Biochemist: An arginine sits in a loop at this site on the target, an acyl carrier protein from Catenulispora, with glutamates and an aspartate nearby. Our binder is an antibody Fv, numbered sequentially along each chain.

The target sequence is MADLTYEDLVSILVEKFAVQPELIRPGITFGDLEIDSLFLVELLLVVEREVQAAIPDDAISAQDTLERAVDIVREQVTAAGTR

The starting Fv is VH: EVQLVESGGGLVQPGGSLRLSCAASGFDVYEDSIHWVRQAPGKGLEWLGEIHPKLSYIDYADSVKGRFTISADTSKNTAYLQMNSLRAEDTAVYYCARELTDGNSHALAYWGQGTLVTVSS VL: DIQMTQSPSSLSASVGDRVTITCRASQDIKNKLAWYQQKPGKAPKLLIYSADTLESGVPSRFSGSGSGTDFTLTISSLQPEDFATYYCQQDYTATSTFGQGTKVEIK

Structure prediction before any mutation:
Amino acid sequence: MADLTYEDLVSILVEKFAVQPELIRPGITFGDLEIDSLFLVELLLVVEREVQAAIPDDAISAQDTLERAVDIVREQVTAAGTR
Amino acid sequence: EVQLVESGGGLVQPGGSLRLSCAASGFDVYEDSIHWVRQAPGKGLEWLGEIHPKLSYIDYADSVKGRFTISADTSKNTAYLQMNSLRAEDTAVYYCARELTDGNSHALAYWGQGTLVTVSS
Amino acid sequence: DIQMTQSPSSLSASVGDRVTITCRASQDIKNKLAWYQQKPGKAPKLLIYSADTLESGVPSRFSGSGSGTDFTLTISSLQPEDFATYYCQQDYTATSTFGQGTKVEIK
Repeated sequence: MADLTYEDLVSILVEKFAVQPELIRPGITFGDLEIDSLFLVELLLVVEREVQAAIPDDAISAQDTLERAVDIVREQVTAAGTR
Repeated sequence: EVQLVESGGGLVQPGGSLRLSCAASGFDVYEDSIHWVRQAPGKGLEWLGEIHPKLSYIDYADSVKGRFTISADTSKNTAYLQMNSLRAEDTAVYYCARELTDGNSHALAYWGQGTLVTVSS
Repeated sequence: DIQMTQSPSSLSASVGDRVTITCRASQDIKNKLAWYQQKPGKAPKLLIYSADTLESGVPSRFSGSGSGTDFTLTISSLQPEDFATYYCQQDYTATSTFGQGTKVEIK
């Protein structure tokens, strides 16, 4: 299973979702980046391909920080591996 | 209790180098952002940069990028500011600071006492 | 970089006066604005974060307002211990910036 790093998530946001890099720093949330629930679903589809594991559509919310989202994805990947 | 203590300031000649330390207690430097801020005599506050060791994140103000390097030694719970190619305008009190524990703000709630750097021939 | 312009640069006021300091950002920073107090020889002290949220232990005579580009710090009844320099800071972008400061002198 591929691991998702914080740097991987930042690269996805900048390169595929056109997030302004100057806004990204520790503690920023998806809401601060103006990424709503619909964009989060699209983001999760990209992340699922990267980690090759299913991630629930509601696993991440706009109130989550980027680093929290990385932890959530890792938890989902671990859970998928144990099934 | 969160505490930050800067050290390593002093007199240095133009073109010289100096390394400042920010010794932290009451929290784990590995898990948090540490900021450097300076204040020239009689002047305002200038943000210099940020490090978050766990995330391998370092950022710098344009004014010091390329001359200053921020680092941390998490085993000593200490952040560092390496200052190279020092100029007279780098004369200032240097602070380290930690963000508010509320994850919705990056405001600087915890500050050290500052350490004075004087760049003079 | 986002420029933060404070107004006024200095002011004189009497104990009991209502004091207003403004801070203007060069672009929309949402509510990502903090206010600091600094007394001579001391480190800055956080007063307000997220534009209007009072930090723990800060007297209720301090308040903040604004969003977008225009922000205000208000001291409702100036006390002798409030003479200091006040700074705003935007924490919207990764490269944070401070205003130039406002010196408040008593009397």

Structural biologist: That arginine is the target's R25. Every structure and outcome here is a model's prediction, plausible but never measured.

Biochemist: The starting design is our baseline. What comes of heavy-chain L55W with light-chain Y92D?

Structural biologist: The pair is strongly disfavored by the calculation. L55 rests against the target's Y6, P26 and E67, and Y92 against its L23, but the variant has no reliable placement. Tryptophan may crowd its spot, or aspartate may be a poor partner for leucine. The baseline stays.

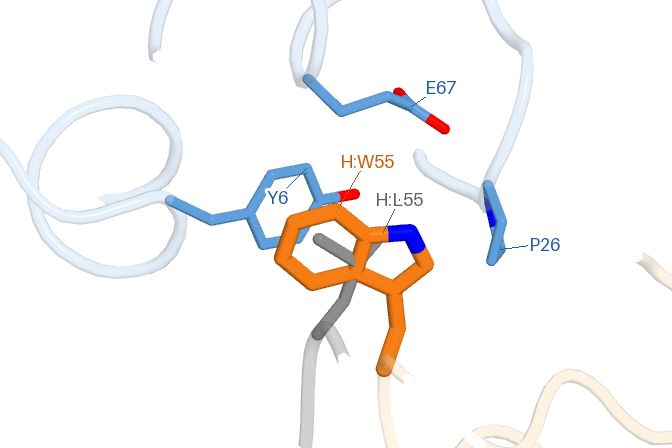
Heavy-chain L55W beside target Y6, P26 and E67, with the old side chain gray, the new one orange and target residues blue. In every panel, a dashed line is a polar contact in that particular model; the discussion ignores those that don't recur across predictions.

Biochemist: And heavy-chain Y57T and G103E with light-chain T93L?

Structural biologist: They underperform badly in silico and are dropped. Y57 lies against the target's R25 and P26, G103 grazes its G27, and T93 contacts its E22 while making a backbone hydrogen bond with R25. With no credible complex afterward, I can't apportion the blame.

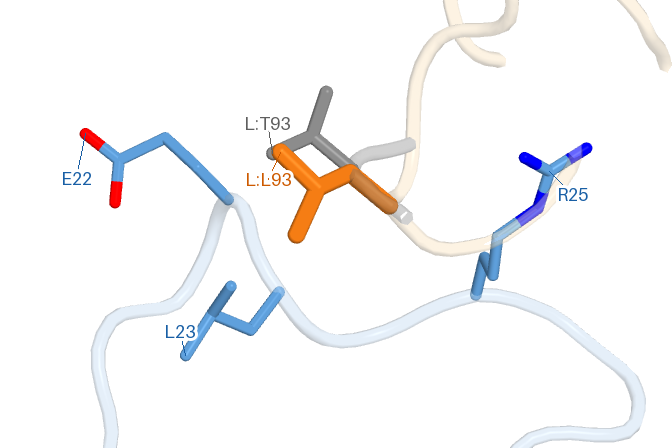
Light-chain T93L near target E22, L23 and R25.

Biochemist: Suppose light-chain T93L comes with heavy-chain S56R and G103A instead?

Structural biologist: That is predicted to impair binding severely, so the baseline holds. S56 only brushes the target's E7, and the variant's placement is too uncertain to show whether arginine pairs with it. T93L is common to both setbacks, but so is replacing G103.

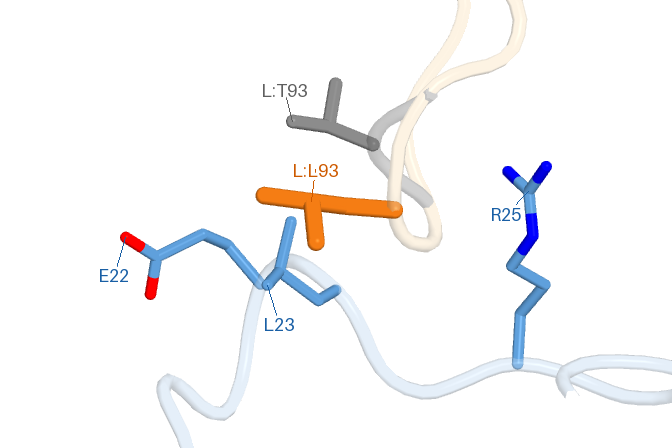
Light-chain T93L overlaid on the earlier design's pose, with target E22, L23 and R25.

Biochemist: What about heavy-chain H52G alone?

Structural biologist: The modelled interface deteriorates sharply. H52, in CDR-H2, sits against the target's P26, and with glycine there the model finds no convincing fit. Flat rings nestle well against proline, so I infer a lost support, perhaps with a floppier loop too. H52 stays.

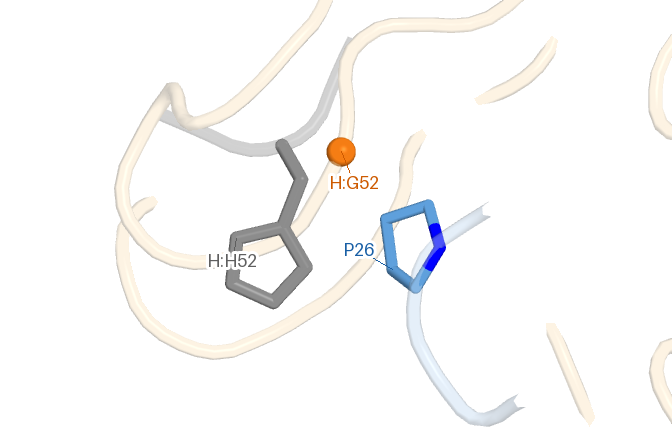
Heavy-chain H52G superimposed on the earlier design's pose, next to target P26.

Biochemist: How does heavy-chain H106F fare with light-chain T93V?

Structural biologist: It outperforms the baseline in silico and takes its place. H106, in CDR-H3, hydrogen-bonds to the target's R25 and P26 backbone, and leans on R25 and G27. Phenylalanine gives up those bonds, keeps the packing and reaches the target's I28. V93, much like threonine in shape, retains the E22 contact and backbone bond with R25. Nonpolar packing may outweigh the lost bonds, but neither replacement can be credited separately.

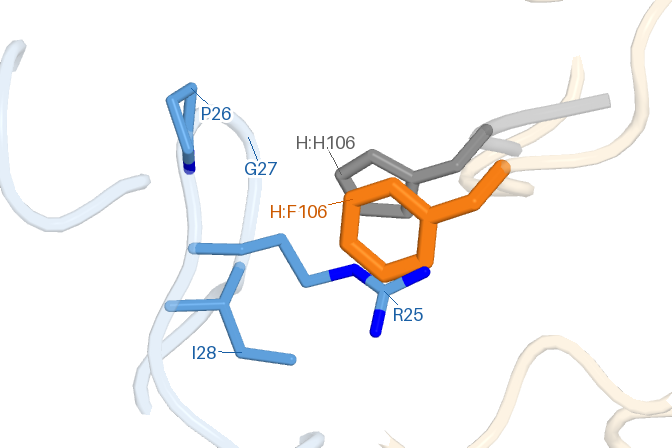
Heavy-chain H106F among target R25, P26, G27 and I28.

Biochemist: On that baseline, what do heavy-chain L55F and E99H do?

Structural biologist: The modelled interface deteriorates, and neither is kept. F55 meets the target's Y6, P26 and E67 just as leucine does. H99 skims its P26, where glutamate has no lasting contact, and heavy-chain F106 now touches P26 too. Those contacts don't explain the decline.

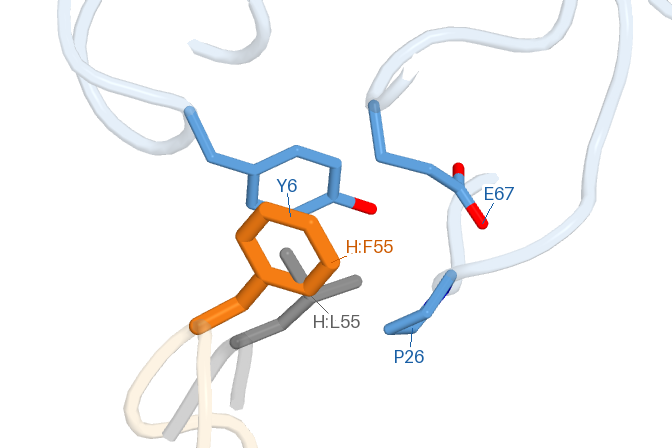
Heavy-chain L55F with target Y6, P26 and E67.

Biochemist: What does the round with heavy-chain S56G, G103P and N104G give?

Structural biologist: It is favored by the calculation and becomes the baseline. Position 56 stays clear of the target either way, but P103 newly rests on the target's T65. N104 only grazes its G27, T29 and D32, whereas G104 forms a backbone-to-backbone hydrogen bond with G27. Light-chain Y92 also gains a backbone bond with the target's R25. Proline restricts a backbone and glycine permits unusual turns, so together they may shape CDR-H3 to fit, though their effects aren't separated.

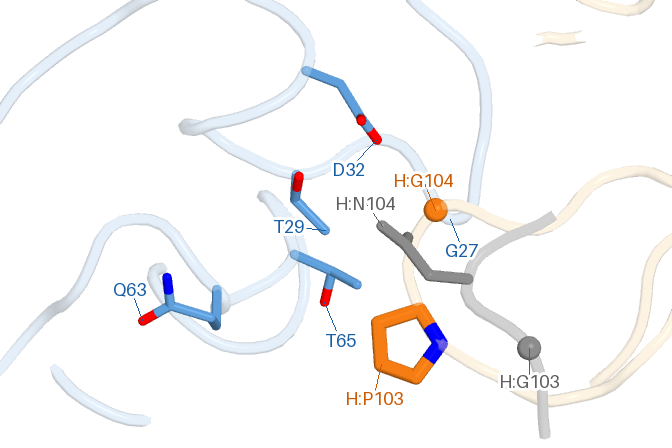
Heavy-chain N104G and G103P facing target G27, T29, D32, Q63 and T65.

Biochemist: Next is heavy-chain F106Y with light-chain D91E and Y92L.

Structural biologist: That set underperforms by a wide margin and is discarded. F106 covers the target's R25, G27 and I28, D91 and Y92 make backbone bonds with R25, and Y92 contacts its L23. The variant yields no trustworthy arrangement. These look like mild substitutions, but all surround the same arginine, where small shifts might add up.

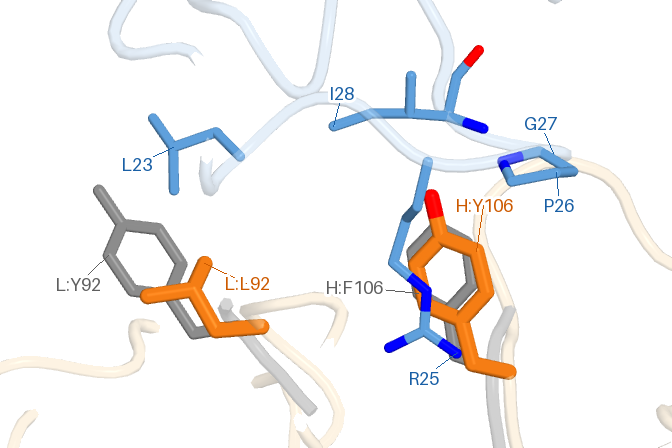
Heavy-chain F106Y and light-chain Y92L around target L23, R25, P26, G27 and I28.

Biochemist: And heavy-chain S33K and E50R with light-chain V93S?

Structural biologist: Predicted binding is greatly impaired, so we keep the baseline. S33 lies at the edge of the target's P26, E50 just reaches its R25 and P26, and V93 packs against its E22. No dependable complex emerges. Long, positive side chains near R25 could repel or crowd it, though losing valine may also matter.

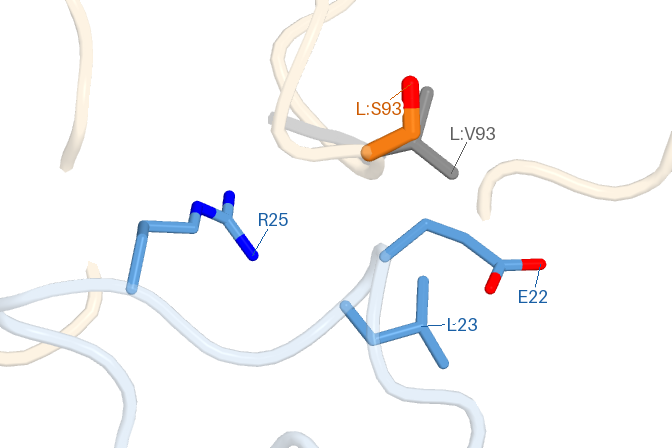
Light-chain V93S alongside target E22, L23 and R25.

Biochemist: How about heavy-chain L55R by itself?

Structural biologist: It is disfavored by the calculation, and leucine remains. Arginine keeps the contacts with the target's Y6, P26 and E67, but shows no salt bridge to that glutamate. A compact nonpolar side chain probably suits the tyrosine and proline better. That also fits the tryptophan and phenylalanine rounds, although both include another replacement.

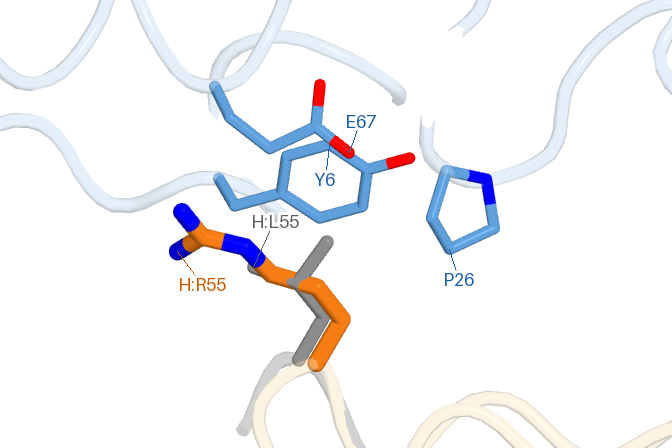
Heavy-chain L55R near target Y6, P26 and E67.

Biochemist: What happens with heavy-chain P103L and light-chain D91N?

Structural biologist: The modelled interface is about as good as before, and the baseline is retained. Leucine takes over proline's contact with the target's T65, and asparagine preserves the backbone bond with its R25, although heavy-chain G104 loses its bond to the target's G27. A backbone bond needs no side-chain charge, which may explain why N91 is tolerated.

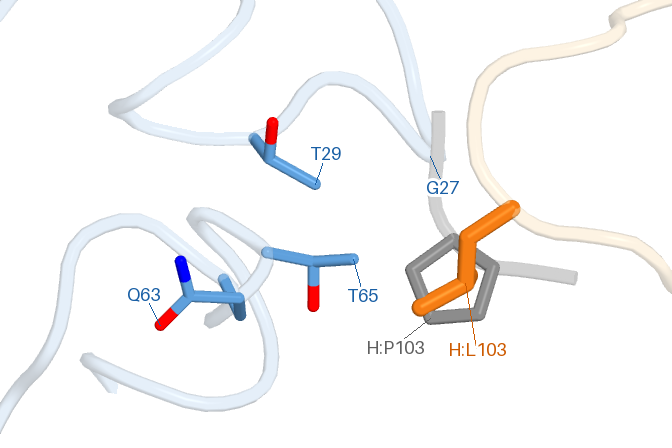
Heavy-chain P103L with target G27, T29, Q63 and T65.

Biochemist: What does heavy-chain Y57T do on its own?

Structural biologist: It is predicted to impair binding, so tyrosine stays. The ring lies against the target's R25 and P26, while threonine merely grazes its Y6 and P26. Light-chain Y92 also loses its backbone bond with R25. The broad aromatic face seems to help seat the target's loop.

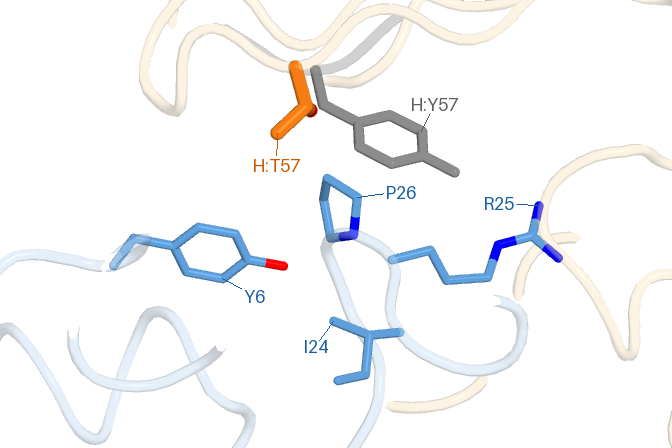
Heavy-chain Y57T opposite target Y6, I24, R25 and P26.

Biochemist: And light-chain D91E, V93Q and A94L together?

Structural biologist: They are heavily disfavored by the calculation, and none carries forward. In the baseline, D91 makes its backbone bond with the target's R25, V93 touches its E22, and A94 bonds backbone-to-backbone with E22 while resting on R25. The variant can't be placed with confidence. Each side chain grows, so CDR-L3 may no longer get close enough for those bonds.

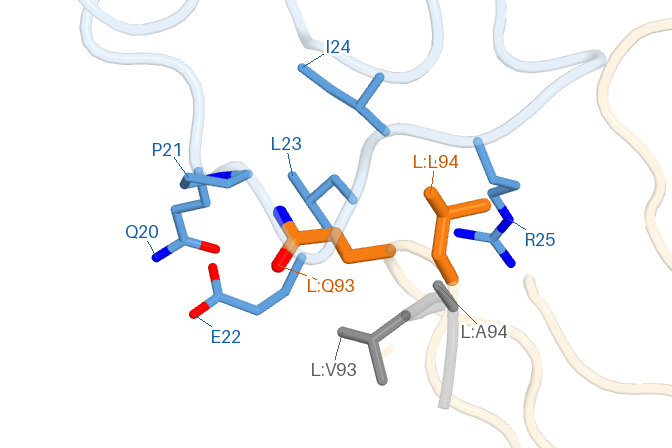
Light-chain V93Q and A94L laid onto the earlier design's pose, with target Q20, P21, E22, L23, I24 and R25.

Biochemist: What about heavy-chain F106N with light-chain Y92V?

Structural biologist: The modelled interface deteriorates drastically, leaving the baseline in place. The pair removes the rings lying on the target's R25, G27 and I28 and on its L23, and no reliable fit remains. Smaller side chains probably cover too little, but I can't say which loss matters more.

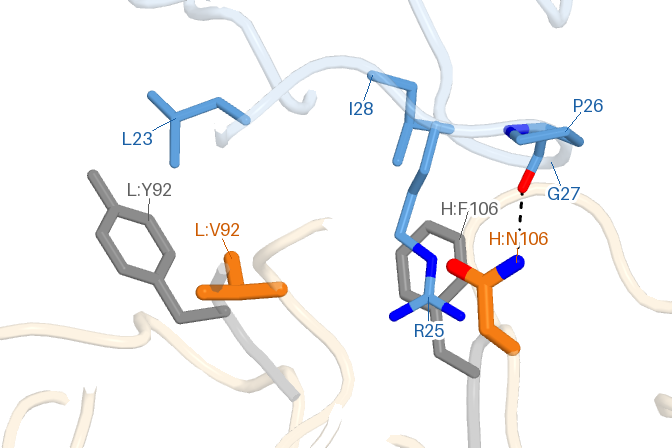
Heavy-chain F106N and light-chain Y92V beside target L23, R25, P26, G27 and I28.

Biochemist: How do heavy-chain T101D and light-chain A94S compare with the baseline?

Structural biologist: They underperform in silico and are set aside. Neither residue at 101 makes steady contact. S94 keeps the backbone bond with the target's E22 but loses alanine's packing on its R25. Heavy-chain P103 also leaves the target's T65, and light-chain Y92 loses its bond with R25. Either replacement might have shifted the loops.

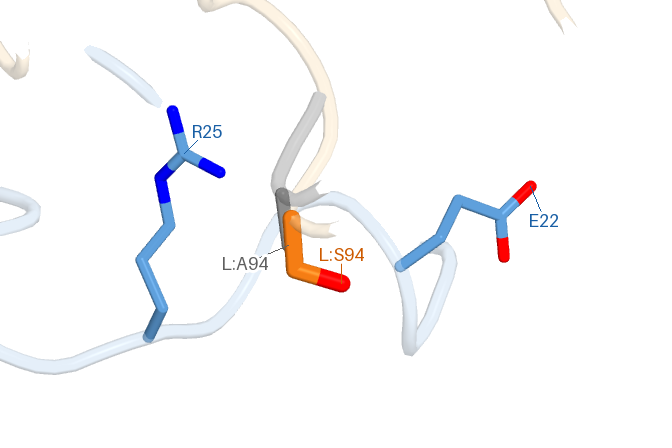
Light-chain A94S next to target E22 and R25.

Biochemist: And heavy-chain S105N?

Structural biologist: It is predicted to improve binding and becomes the baseline. Neither serine nor asparagine at this CDR-H3 position touches the target consistently, so the contacts offer no explanation. An effect on loop shape is only a guess.

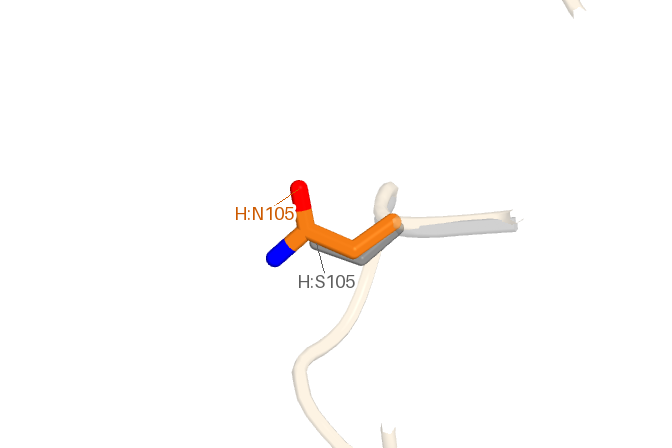
Heavy-chain S105N, with no target residue near enough to draw.

Biochemist: Which design comes out best overall?

Structural biologist: That one, carrying heavy-chain S56G, G103P, N104G, S105N and H106F with light-chain T93V. It far outperforms the start in silico, though confidence in its interface is only moderate.

Its sequence is VH: EVQLVESGGGLVQPGGSLRLSCAASGFDVYEDSIHWVRQAPGKGLEWLGEIHPKLGYIDYADSVKGRFTISADTSKNTAYLQMNSLRAEDTAVYYCARELTDPGNFALAYWGQGTLVTVSS VL: DIQMTQSPSSLSASVGDRVTITCRASQDIKNKLAWYQQKPGKAPKLLIYSADTLESGVPSRFSGSGSGTDFTLTISSLQPEDFATYYCQQDYVATSTFGQGTKVEIK

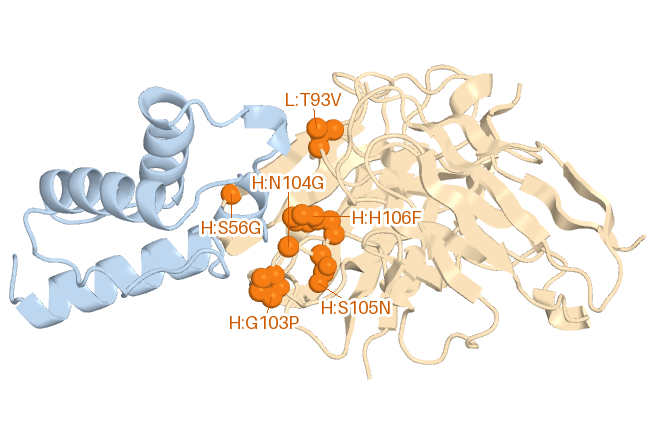
The whole final complex, with the target pale blue, the binder pale orange and side chains that differ from the start as orange spheres.

Biochemist: So what does this target want from a binder?

Structural biologist: The predictions favor a close wrap around the target's E22 to I28. On the heavy chain, that means the rings of H52 and Y57 against P26, Y57 also on R25, and a compact leucine at 55. In CDR-H3 they favor phenylalanine at 106, glycine at 104 for backbone contact, proline or leucine at 103 against the target's T65, and asparagine at 105.

On the light chain, they favor backbone bonds from CDR-L3 to the target's R25 and E22, with aspartate or asparagine at 91, tyrosine at 92, and small nonpolar residues at 93 and 94. Light-chain K32 keeps a salt bridge with the target's D32, though no round tests it.

The clearest things to avoid are heavy-chain H52G, Y57T and L55R, each disfavored alone. Combined replacements give more tentative warnings against enlarging CDR-L3 side chains, stripping the rings from heavy-chain 106 and light-chain 92, and putting positive charge beside the target's R25.